Client: The target is the copper homeostasis protein CutC homolog from Fructilactobacillus: MTIIEPMVSKFREVPVELENAKVKIAIEQEMMTPSRGFIAEACKYAHEKKRSLDVLISSNNDTNTFNDSEIKIMEDDLFQCQELGVDGVIIGAHKIDLEAMETLMAAAGGMQLYFSPAFDHIIEKDWTDALNWIDNNNFAGVVASTRLDHLNEKMKNYQNLQLIPFTETKDELEKLQSSIKPTIIINKK

The starting nanobody, numbered sequentially, is: QVQLQESGGGLVQAGGSLRLSCAASGSNFDIILAGWYRQAPGKEREFVAGIDGDGDTDYADSVKGRFTISRDNAKNTVYLQMNSLKPEDTAVYYCAVHALVTVLGGPPRLGLPLYWGQGTQVTVSS

Here is the predicted structure of the unmutated complex.
Amino acid sequence: MTIIEPMVSKFREVPVELENAKVKIAIEQEMMTPSRGFIAEACKYAHEKKRSLDVLISSNNDTNTFNDSEIKIMEDDLFQCQELGVDGVIIGAHKIDLEAMETLMAAAGGMQLYFSPAFDHIIEKDWTDALNWIDNNNFAGVVASTRLDHLNEKMKNYQNLQLIPFTETKDELEKLQSSIKPTIIINKK
Amino acid sequence: QVQLQESGGGLVQAGGSLRLSCAASGSNFDIILAGWYRQAPGKEREFVAGIDGDGDTDYADSVKGRFTISRDNAKNTVYLQMNSLKPEDTAVYYCAVHALVTVLGGPPRLGLPLYWGQGTQVTVSS
Repeated sequence: MTIIEPMVSKFREVPVELENAKVKIAIEQEMMTPSRGFIAEACKYAHEKKRSLDVLISSNNDTNTFNDSEIKIMEDDLFQCQELGVDGVIIGAHKIDLEAMETLMAAAGGMQLYFSPAFDHIIEKDWTDALNWIDNNNFAGVVASTRLDHLNEKMKNYQNLQLIPFTETKDELEKLQSSIKPTIIINKK
Repeated sequence: QVQLQESGGGLVQAGGSLRLSCAASGSNFDIILAGWYRQAPGKEREFVAGIDGDGDTDYADSVKGRFTISRDNAKNTVYLQMNSLKPEDTAVYYCAVHALVTVLGGPPRLGLPLYWGQGTQVTVSS
């Protein structure tokens, strides 16, 4: 049994996808943090239907690494999400930004954490260190789109950390529900 | 917070039956997805059975037709009826629950945490 979490990039898609989403919805804008107004209205609509809202937090869609100004932008985005009542955030970086991630973890407060598809850029040799860090920092899951069979096998060592496949196609969505059988799939619309 | 309490494990002869229970307690939560998993010594944890909020069920091939998952929403309890038990069913059985939890303190939040039980031993002797 799998929870399907649609991820939408435009506010007009939110009411439409809430008719089909039973539990969760995610929002993004060009794979970056949506505008405050988008987040505020999405949060209002999701909560009216008793649905959990996740927000993608990223200040670029390029390199999955962030300079000091980009980290400050993401920190402010996290504070805005807290103020607006956002339920969870999808956030991550390439391994070399772990100190920046600690700053962002502090800003995330009590929102539920999911590691972003930036994980797709971490080479398998580094997975143990990355997953140990993610698990120790109370992430609920890792969002990934590549090497899913290998990653699923590796993550069996992490009881409290879920693999959350990220897919755009109906064919892969159906395949994942019969093969890996994750508890959550993010379906980008 | 939600707490899970498993019960109903024990020693049983092959061909026998057991009923496992997983009682969820707490405030301001709804069970969205519940399941039973098992782990035999030296093996990886495996899925046994699942049930969603609509009552739809799924089973591992190795238990289909012998095990039945059910839930009692009034008691926030999930059950696993295990019939025709075999020695290979010997394992620690774990309840797992995704619950939608209302978190207060400022704007209300709807978390979807995963909770695990502590496990209950099932031993099937030949």

Consultant: All structures and binding changes here are a computational model's predictions, not observations.

Client: The binder's Asp58, in CDR2, rests against the target's Met1. What's D58T likely to do to binding?

Consultant: Likely diminish it. Threonine only grazes Met1, although the binder's Arg109 gains contact with the target's Gln82. Losing a negative charge near the target's Lys181 may contribute.

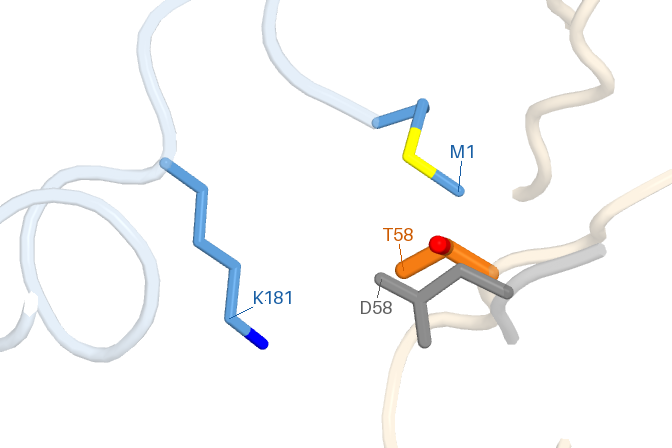
D58T beside target Met1 and Lys181, with the old side chain gray, the new one orange and target residues blue. Dashes in these pictures mark polar contacts in a single prediction; the text counts only contacts that most of the models share.

Client: In CDR3, Leu114 lies against the target's Gln162. How would a binder carrying L114Y fare?

Consultant: Likely far worse than the reference, still the starting design. No reliable binding pose emerges, perhaps because the ring needs more room than leucine does.

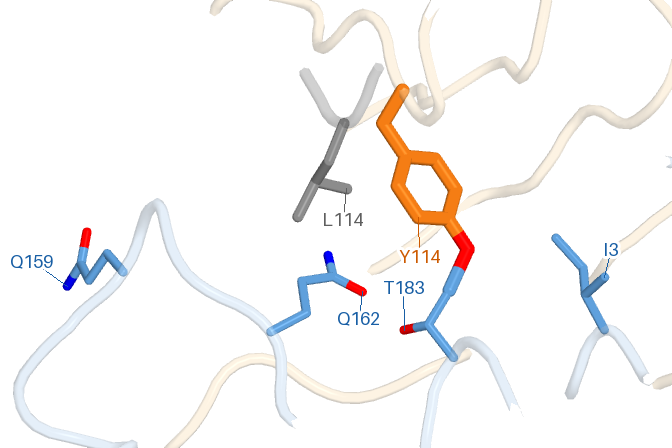
L114Y with target Ile3, Gln159, Gln162 and Thr183.

Client: Leu110 in CDR3 packs against the target's Lys50, Arg51 and Ser52, and its backbone hydrogen-bonds to Ser52 and Asp87. Is the effect of L110S on affinity positive, negative or null?

Consultant: Strongly negative, by prediction, with no dependable pose. Leucine probably covers the hydrocarbon stems of Lys50 and Arg51, which small, polar serine cannot do.

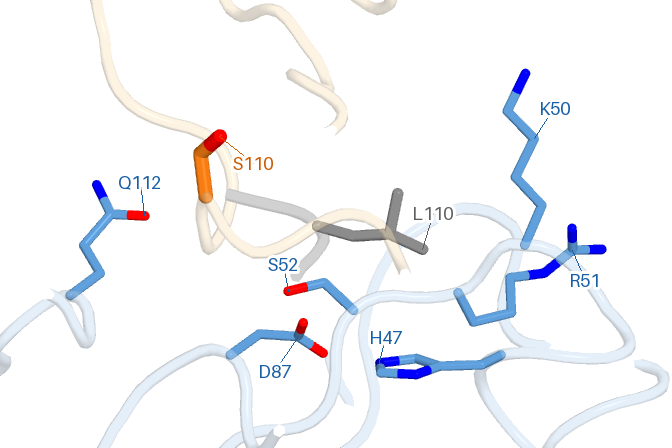
L110S overlaid on the reference pose, near target Lys50, Arg51, Ser52 and Asp87.

Client: Gly55 in CDR2 has no lasting contact with the target. Should I expect G55D to boost binding?

Consultant: No, expect a decline. Aspartate makes no lasting contact either, and the binder loses Asp30's salt bridge to target Lys50 and Arg45's hydrogen bond to target Gln159. Replacing flexible glycine may reshape the loop and shift the fit.

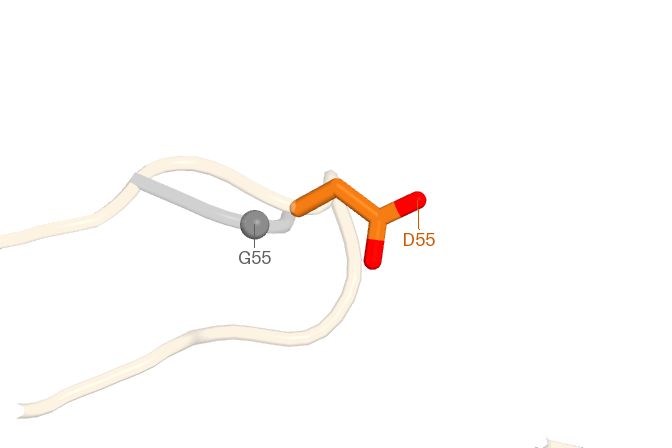
G55D, with no target residue close enough to draw.

Client: Leu33 in CDR1 sits against the target's Met1 and Thr183. Does L33F weaken the binder's hold?

Consultant: Yes, the predicted hold is much reduced, and the model cannot place the binder with confidence. Phenylalanine is also hydrophobic, so its bulk or shape is the likelier problem.

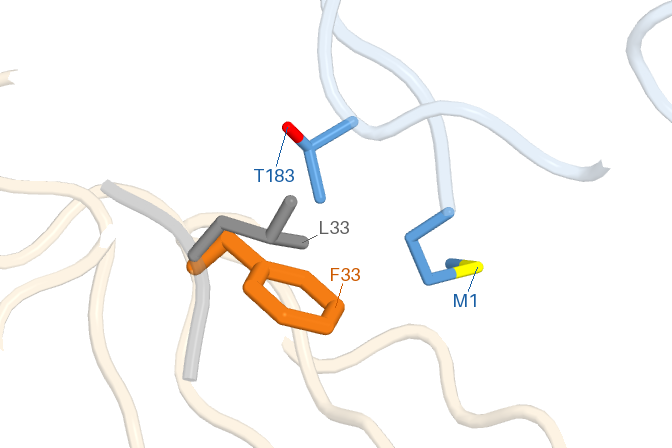
L33F overlaid on the reference pose, beside target Met1 and Thr183.

Client: Leu100 in CDR3 only brushes the target's Lys50 and Ser52. What's L100F likely to do to binding?

Consultant: Likely diminish it sharply, leaving no trustworthy pose. Such light contacts don't explain that, though the ring might disturb how CDR3 folds.

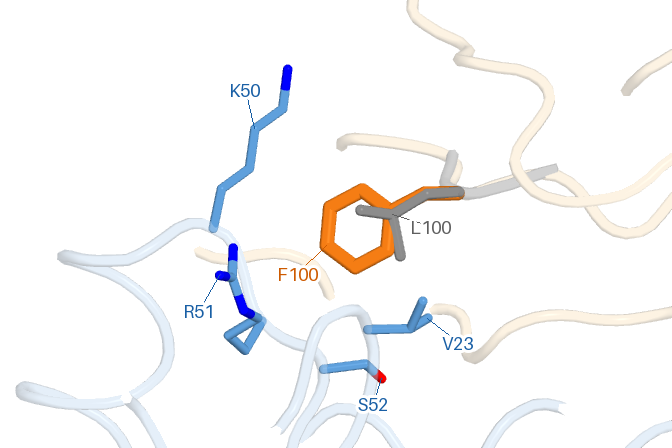
L100F overlaid on the reference pose, near target Val23, Lys50, Arg51 and Ser52.

Client: Back at Leu33, against the target's Met1 and Thr183, how would L33M compare?

Consultant: Likely worse than the reference. Methionine contacts target Met1, Thr2 and Ile3 but leaves Thr183. The backbone of binder Leu112 loses its hydrogen bond to target Gln112, and binder Trp116 loses its bond to the backbone of target Gln159. Leucine's compact, branched shape seems to fit better than a longer chain or a ring.

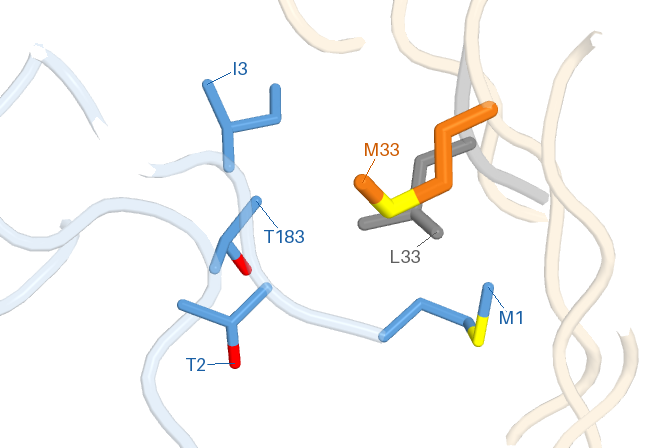
L33M with target Met1, Thr2, Ile3 and Thr183.

Client: Take Leu110 again, against the target's Lys50, Arg51 and Ser52. Is the effect of L110Q positive, negative or null?

Consultant: Predicted to be strongly negative, without a credible pose. Glutamine is much closer to leucine's size than serine is, which suggests that hydrophobic character matters here.

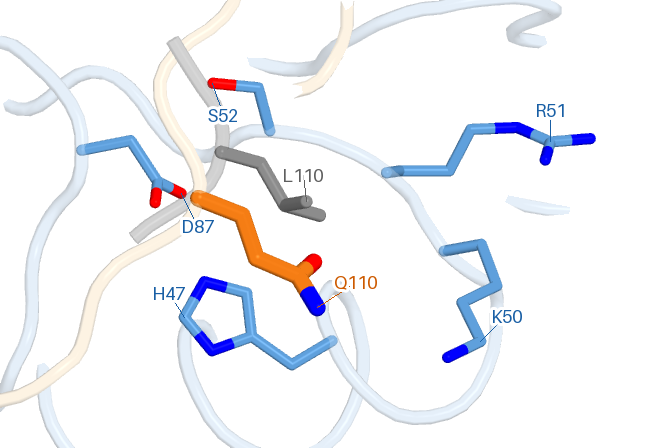
L110Q with target His47, Lys50, Arg51, Ser52 and Asp87.

Client: Asp56 in CDR2 also leans on the target's Met1. Should I expect D56M to boost binding?

Consultant: No, a decline is likely. The new methionine scarcely reaches Met1, and binder Leu112 loses its backbone hydrogen bond to target Gln112. Adding a hydrophobic side chain near another doesn't guarantee that they pack together.

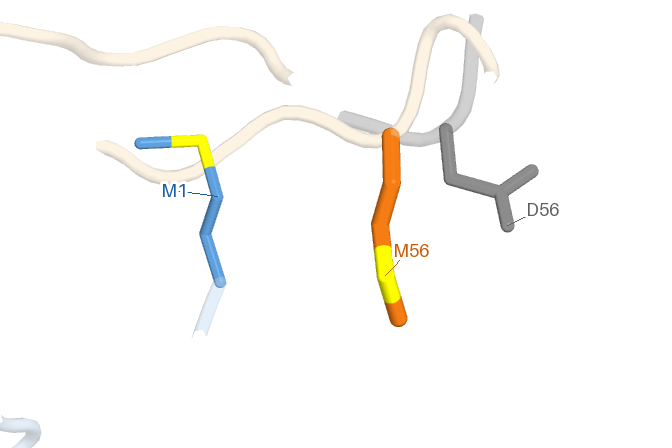
D56M beside target Met1.

Client: The binder's Leu112, in CDR3, packs against the target's Val23 and Lys24, besides making that backbone bond to Gln112. Does L112Y loosen the hold?

Consultant: No, the modelled hold is about the same, so leucine stays. Tyrosine keeps Val23 and reaches the target's Ile184, but gives up Lys24 and the backbone bond, while binder Asp56 leaves target Met1. The gains and losses may cancel.

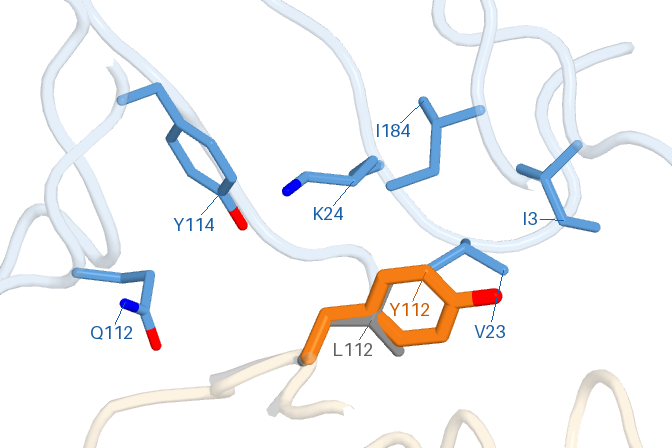
L112Y among target Ile3, Val23, Lys24, Gln112, Tyr114 and Ile184.

Client: With that same leucine against the target's Val23 and Lys24, what's L112Q likely to do?

Consultant: Likely weaken binding greatly. No convincing pose is found. A polar amide is probably a poor partner for the hydrophobic patch around target Val23 and Ile184.

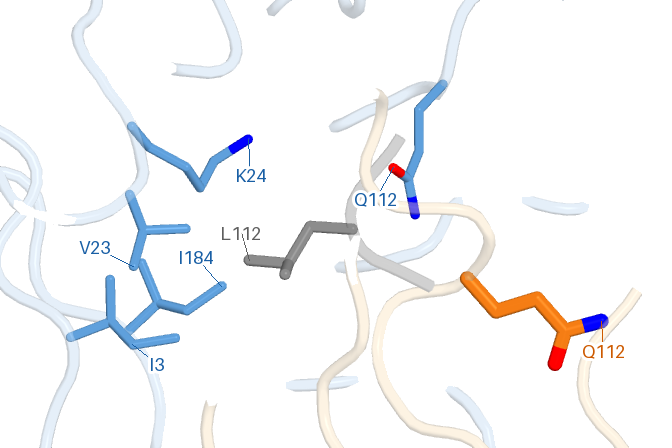
L112Q overlaid on the reference pose, near target Ile3, Val23, Lys24, Gln112 and Ile184.

Client: Thr57 in CDR2 just grazes the target's Met1. How would the binder fare with T57V?

Consultant: Likely on par with the reference, which stays unchanged. Valine is similar in shape and makes the same glancing contact, so threonine's hydroxyl appears to matter little.

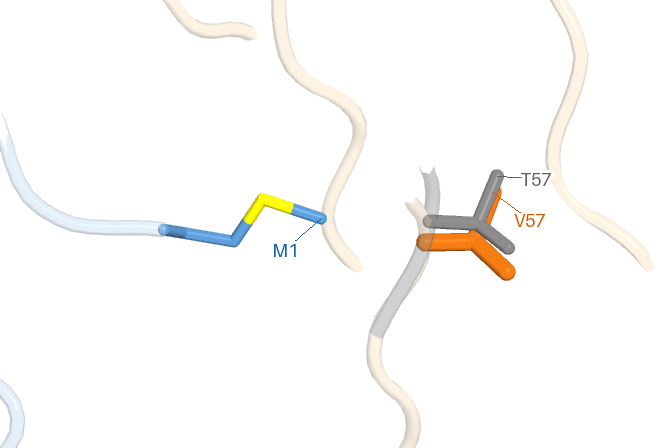
T57V beside target Met1.

Client: Returning to Leu112, which touches the target's Val23, Lys24 and Gln112, is the effect of L112F positive, negative or null?

Consultant: Positive, by prediction, and this design becomes the reference. Phenylalanine packs against Val23 and Ile184 and keeps the backbone bond to Gln112. That apparently outweighs losing its Lys24 contact, along with those of binder Ile32 to target Ile3 and binder Asp56 to target Met1. A ring seems to span the patch well, and tyrosine's extra hydroxyl may offset that benefit.

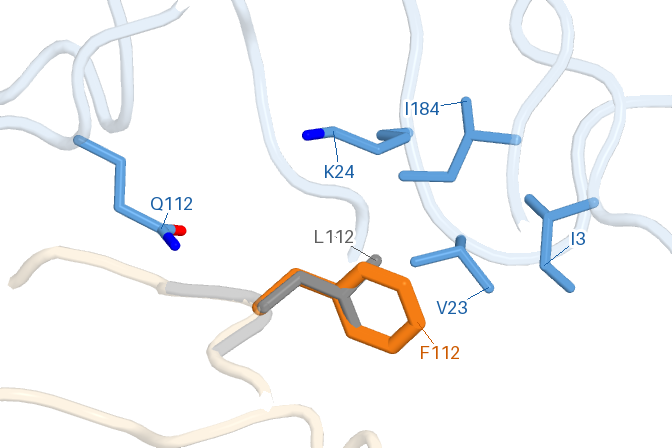
L112F among target Ile3, Val23, Lys24, Gln112 and Ile184.

Client: Asp52 in CDR2 presses against the target's Met1. Should I expect D52I to boost binding over the new reference?

Consultant: No, expect a steep decline, with no reliable pose. Isoleucine looks like a natural partner for methionine, but its branching may crowd the site, or aspartate may help shape CDR2.

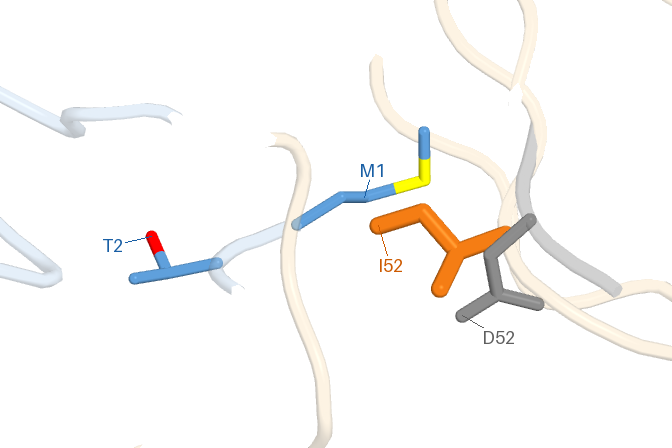
D52I overlaid on the reference pose, beside target Met1 and Thr2.

Client: Gly50, also in CDR2, makes only faint contact with the target's Met1. Does G50N reduce the hold?

Consultant: Yes, the expected hold is greatly reduced, and the pose becomes uncertain. Having no side chain, glycine may leave space that Met1 or neighboring binder residues need.

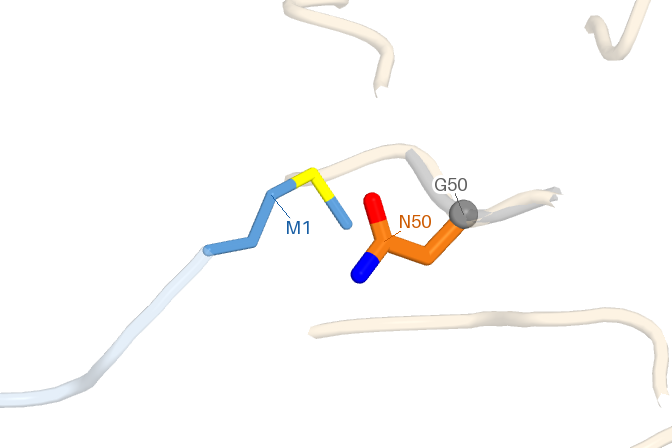
G50N overlaid on the reference pose, beside target Met1.

Client: Pro113 in CDR3 hardly touches the target's Gln112. What's P113K likely to do to binding?

Consultant: Likely enhance it, so it joins L112F in the reference. Lysine packs against the target's Gln112 without forming a salt bridge. Its long side chain may be what helps, or removing proline may let the backbone settle.

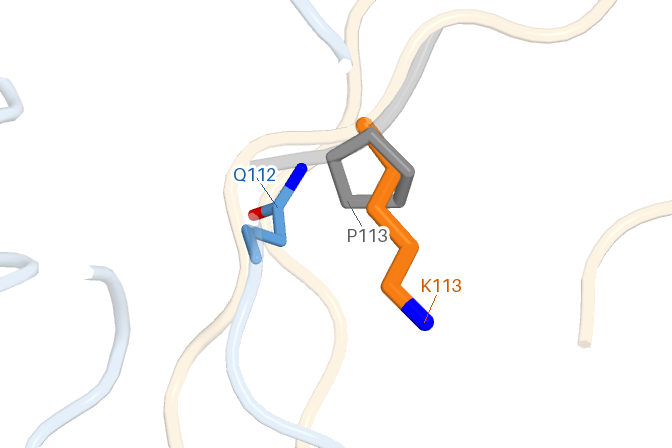
P113K beside target Gln112.

Client: In this reference, Leu110 packs against the target's Lys50 and Arg51, with backbone bonds to Ser52 and Asp87. How would L110E fare?

Consultant: Likely far worse than the reference, with no dependable pose. Positive neighbors make glutamate tempting, but the target's acidic Asp87 is also close. Together with serine and glutamine, it suggests that this spot needs hydrophobic packing.

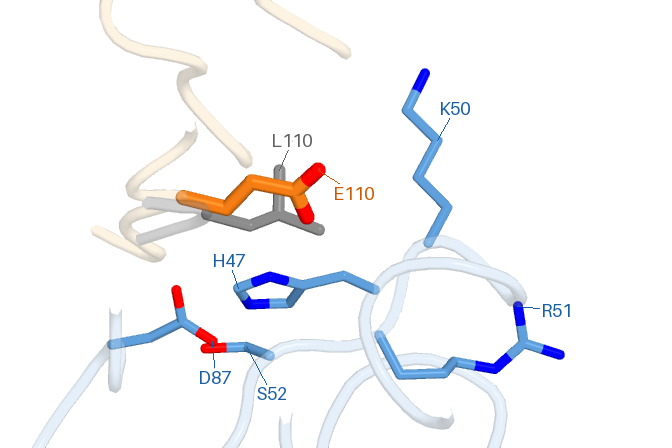
L110E overlaid on the reference pose, near target Lys50, Arg51, Ser52 and Asp87.

Client: Which design is best overall?

Consultant: The one carrying L112F+P113K, which has a confidently modelled interface and is predicted to bind far better than the start. Its sequence is: QVQLQESGGGLVQAGGSLRLSCAASGSNFDIILAGWYRQAPGKEREFVAGIDGDGDTDYADSVKGRFTISRDNAKNTVYLQMNSLKPEDTAVYYCAVHALVTVLGGPPRLGFKLYWGQGTQVTVSS

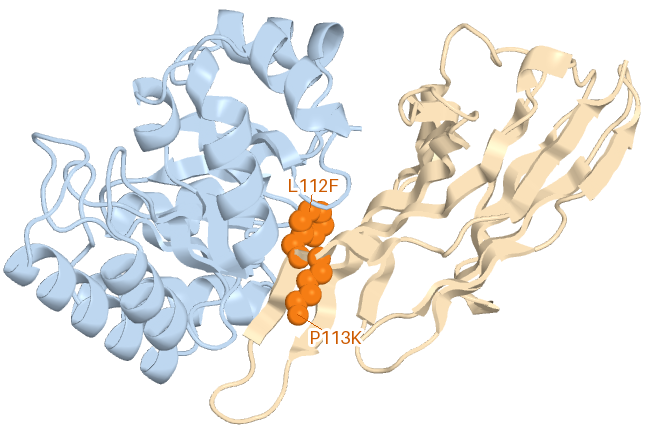
The final complex, with the target pale blue, the binder pale orange and the side chains changed by L112F+P113K as orange spheres.

Client: What does this target want from a binder?

Consultant: The predictions favor an interface led by CDR3. At binder position 112 they prefer a nonpolar ring, which in the final model contacts target Ile3, Val23, Lys24 and Ile184. They favor lysine over proline at 113, against target Gln112, and leucine at 110, against target Lys50 and Arg51. The backbones of binder residues 110 and 112 supply hydrogen bonds, and binder Arg109 bonds to the backbone of target Gln82 and Val86.

Around the target's Met1, they favor keeping the binder's Leu33, Gly50 and the aspartates at 52, 56 and 58, along with Gly55 farther out, while position 57 accepts threonine or valine. In the final model, binder Asp30, Asp54 and Asp58 form salt bridges with target Lys50, Lys22 and Lys181, respectively, and framework Trp116 hydrogen-bonds to target Gln159 and Asn160. Of those binder positions, only 58 has a mutation to support its importance.

The predictions argue against polar or charged replacements at binder position 110, glutamine at 112, the aromatic rings tried at 33, 100 and 114, and trading CDR2's aspartates for hydrophobic residues simply because a methionine is nearby.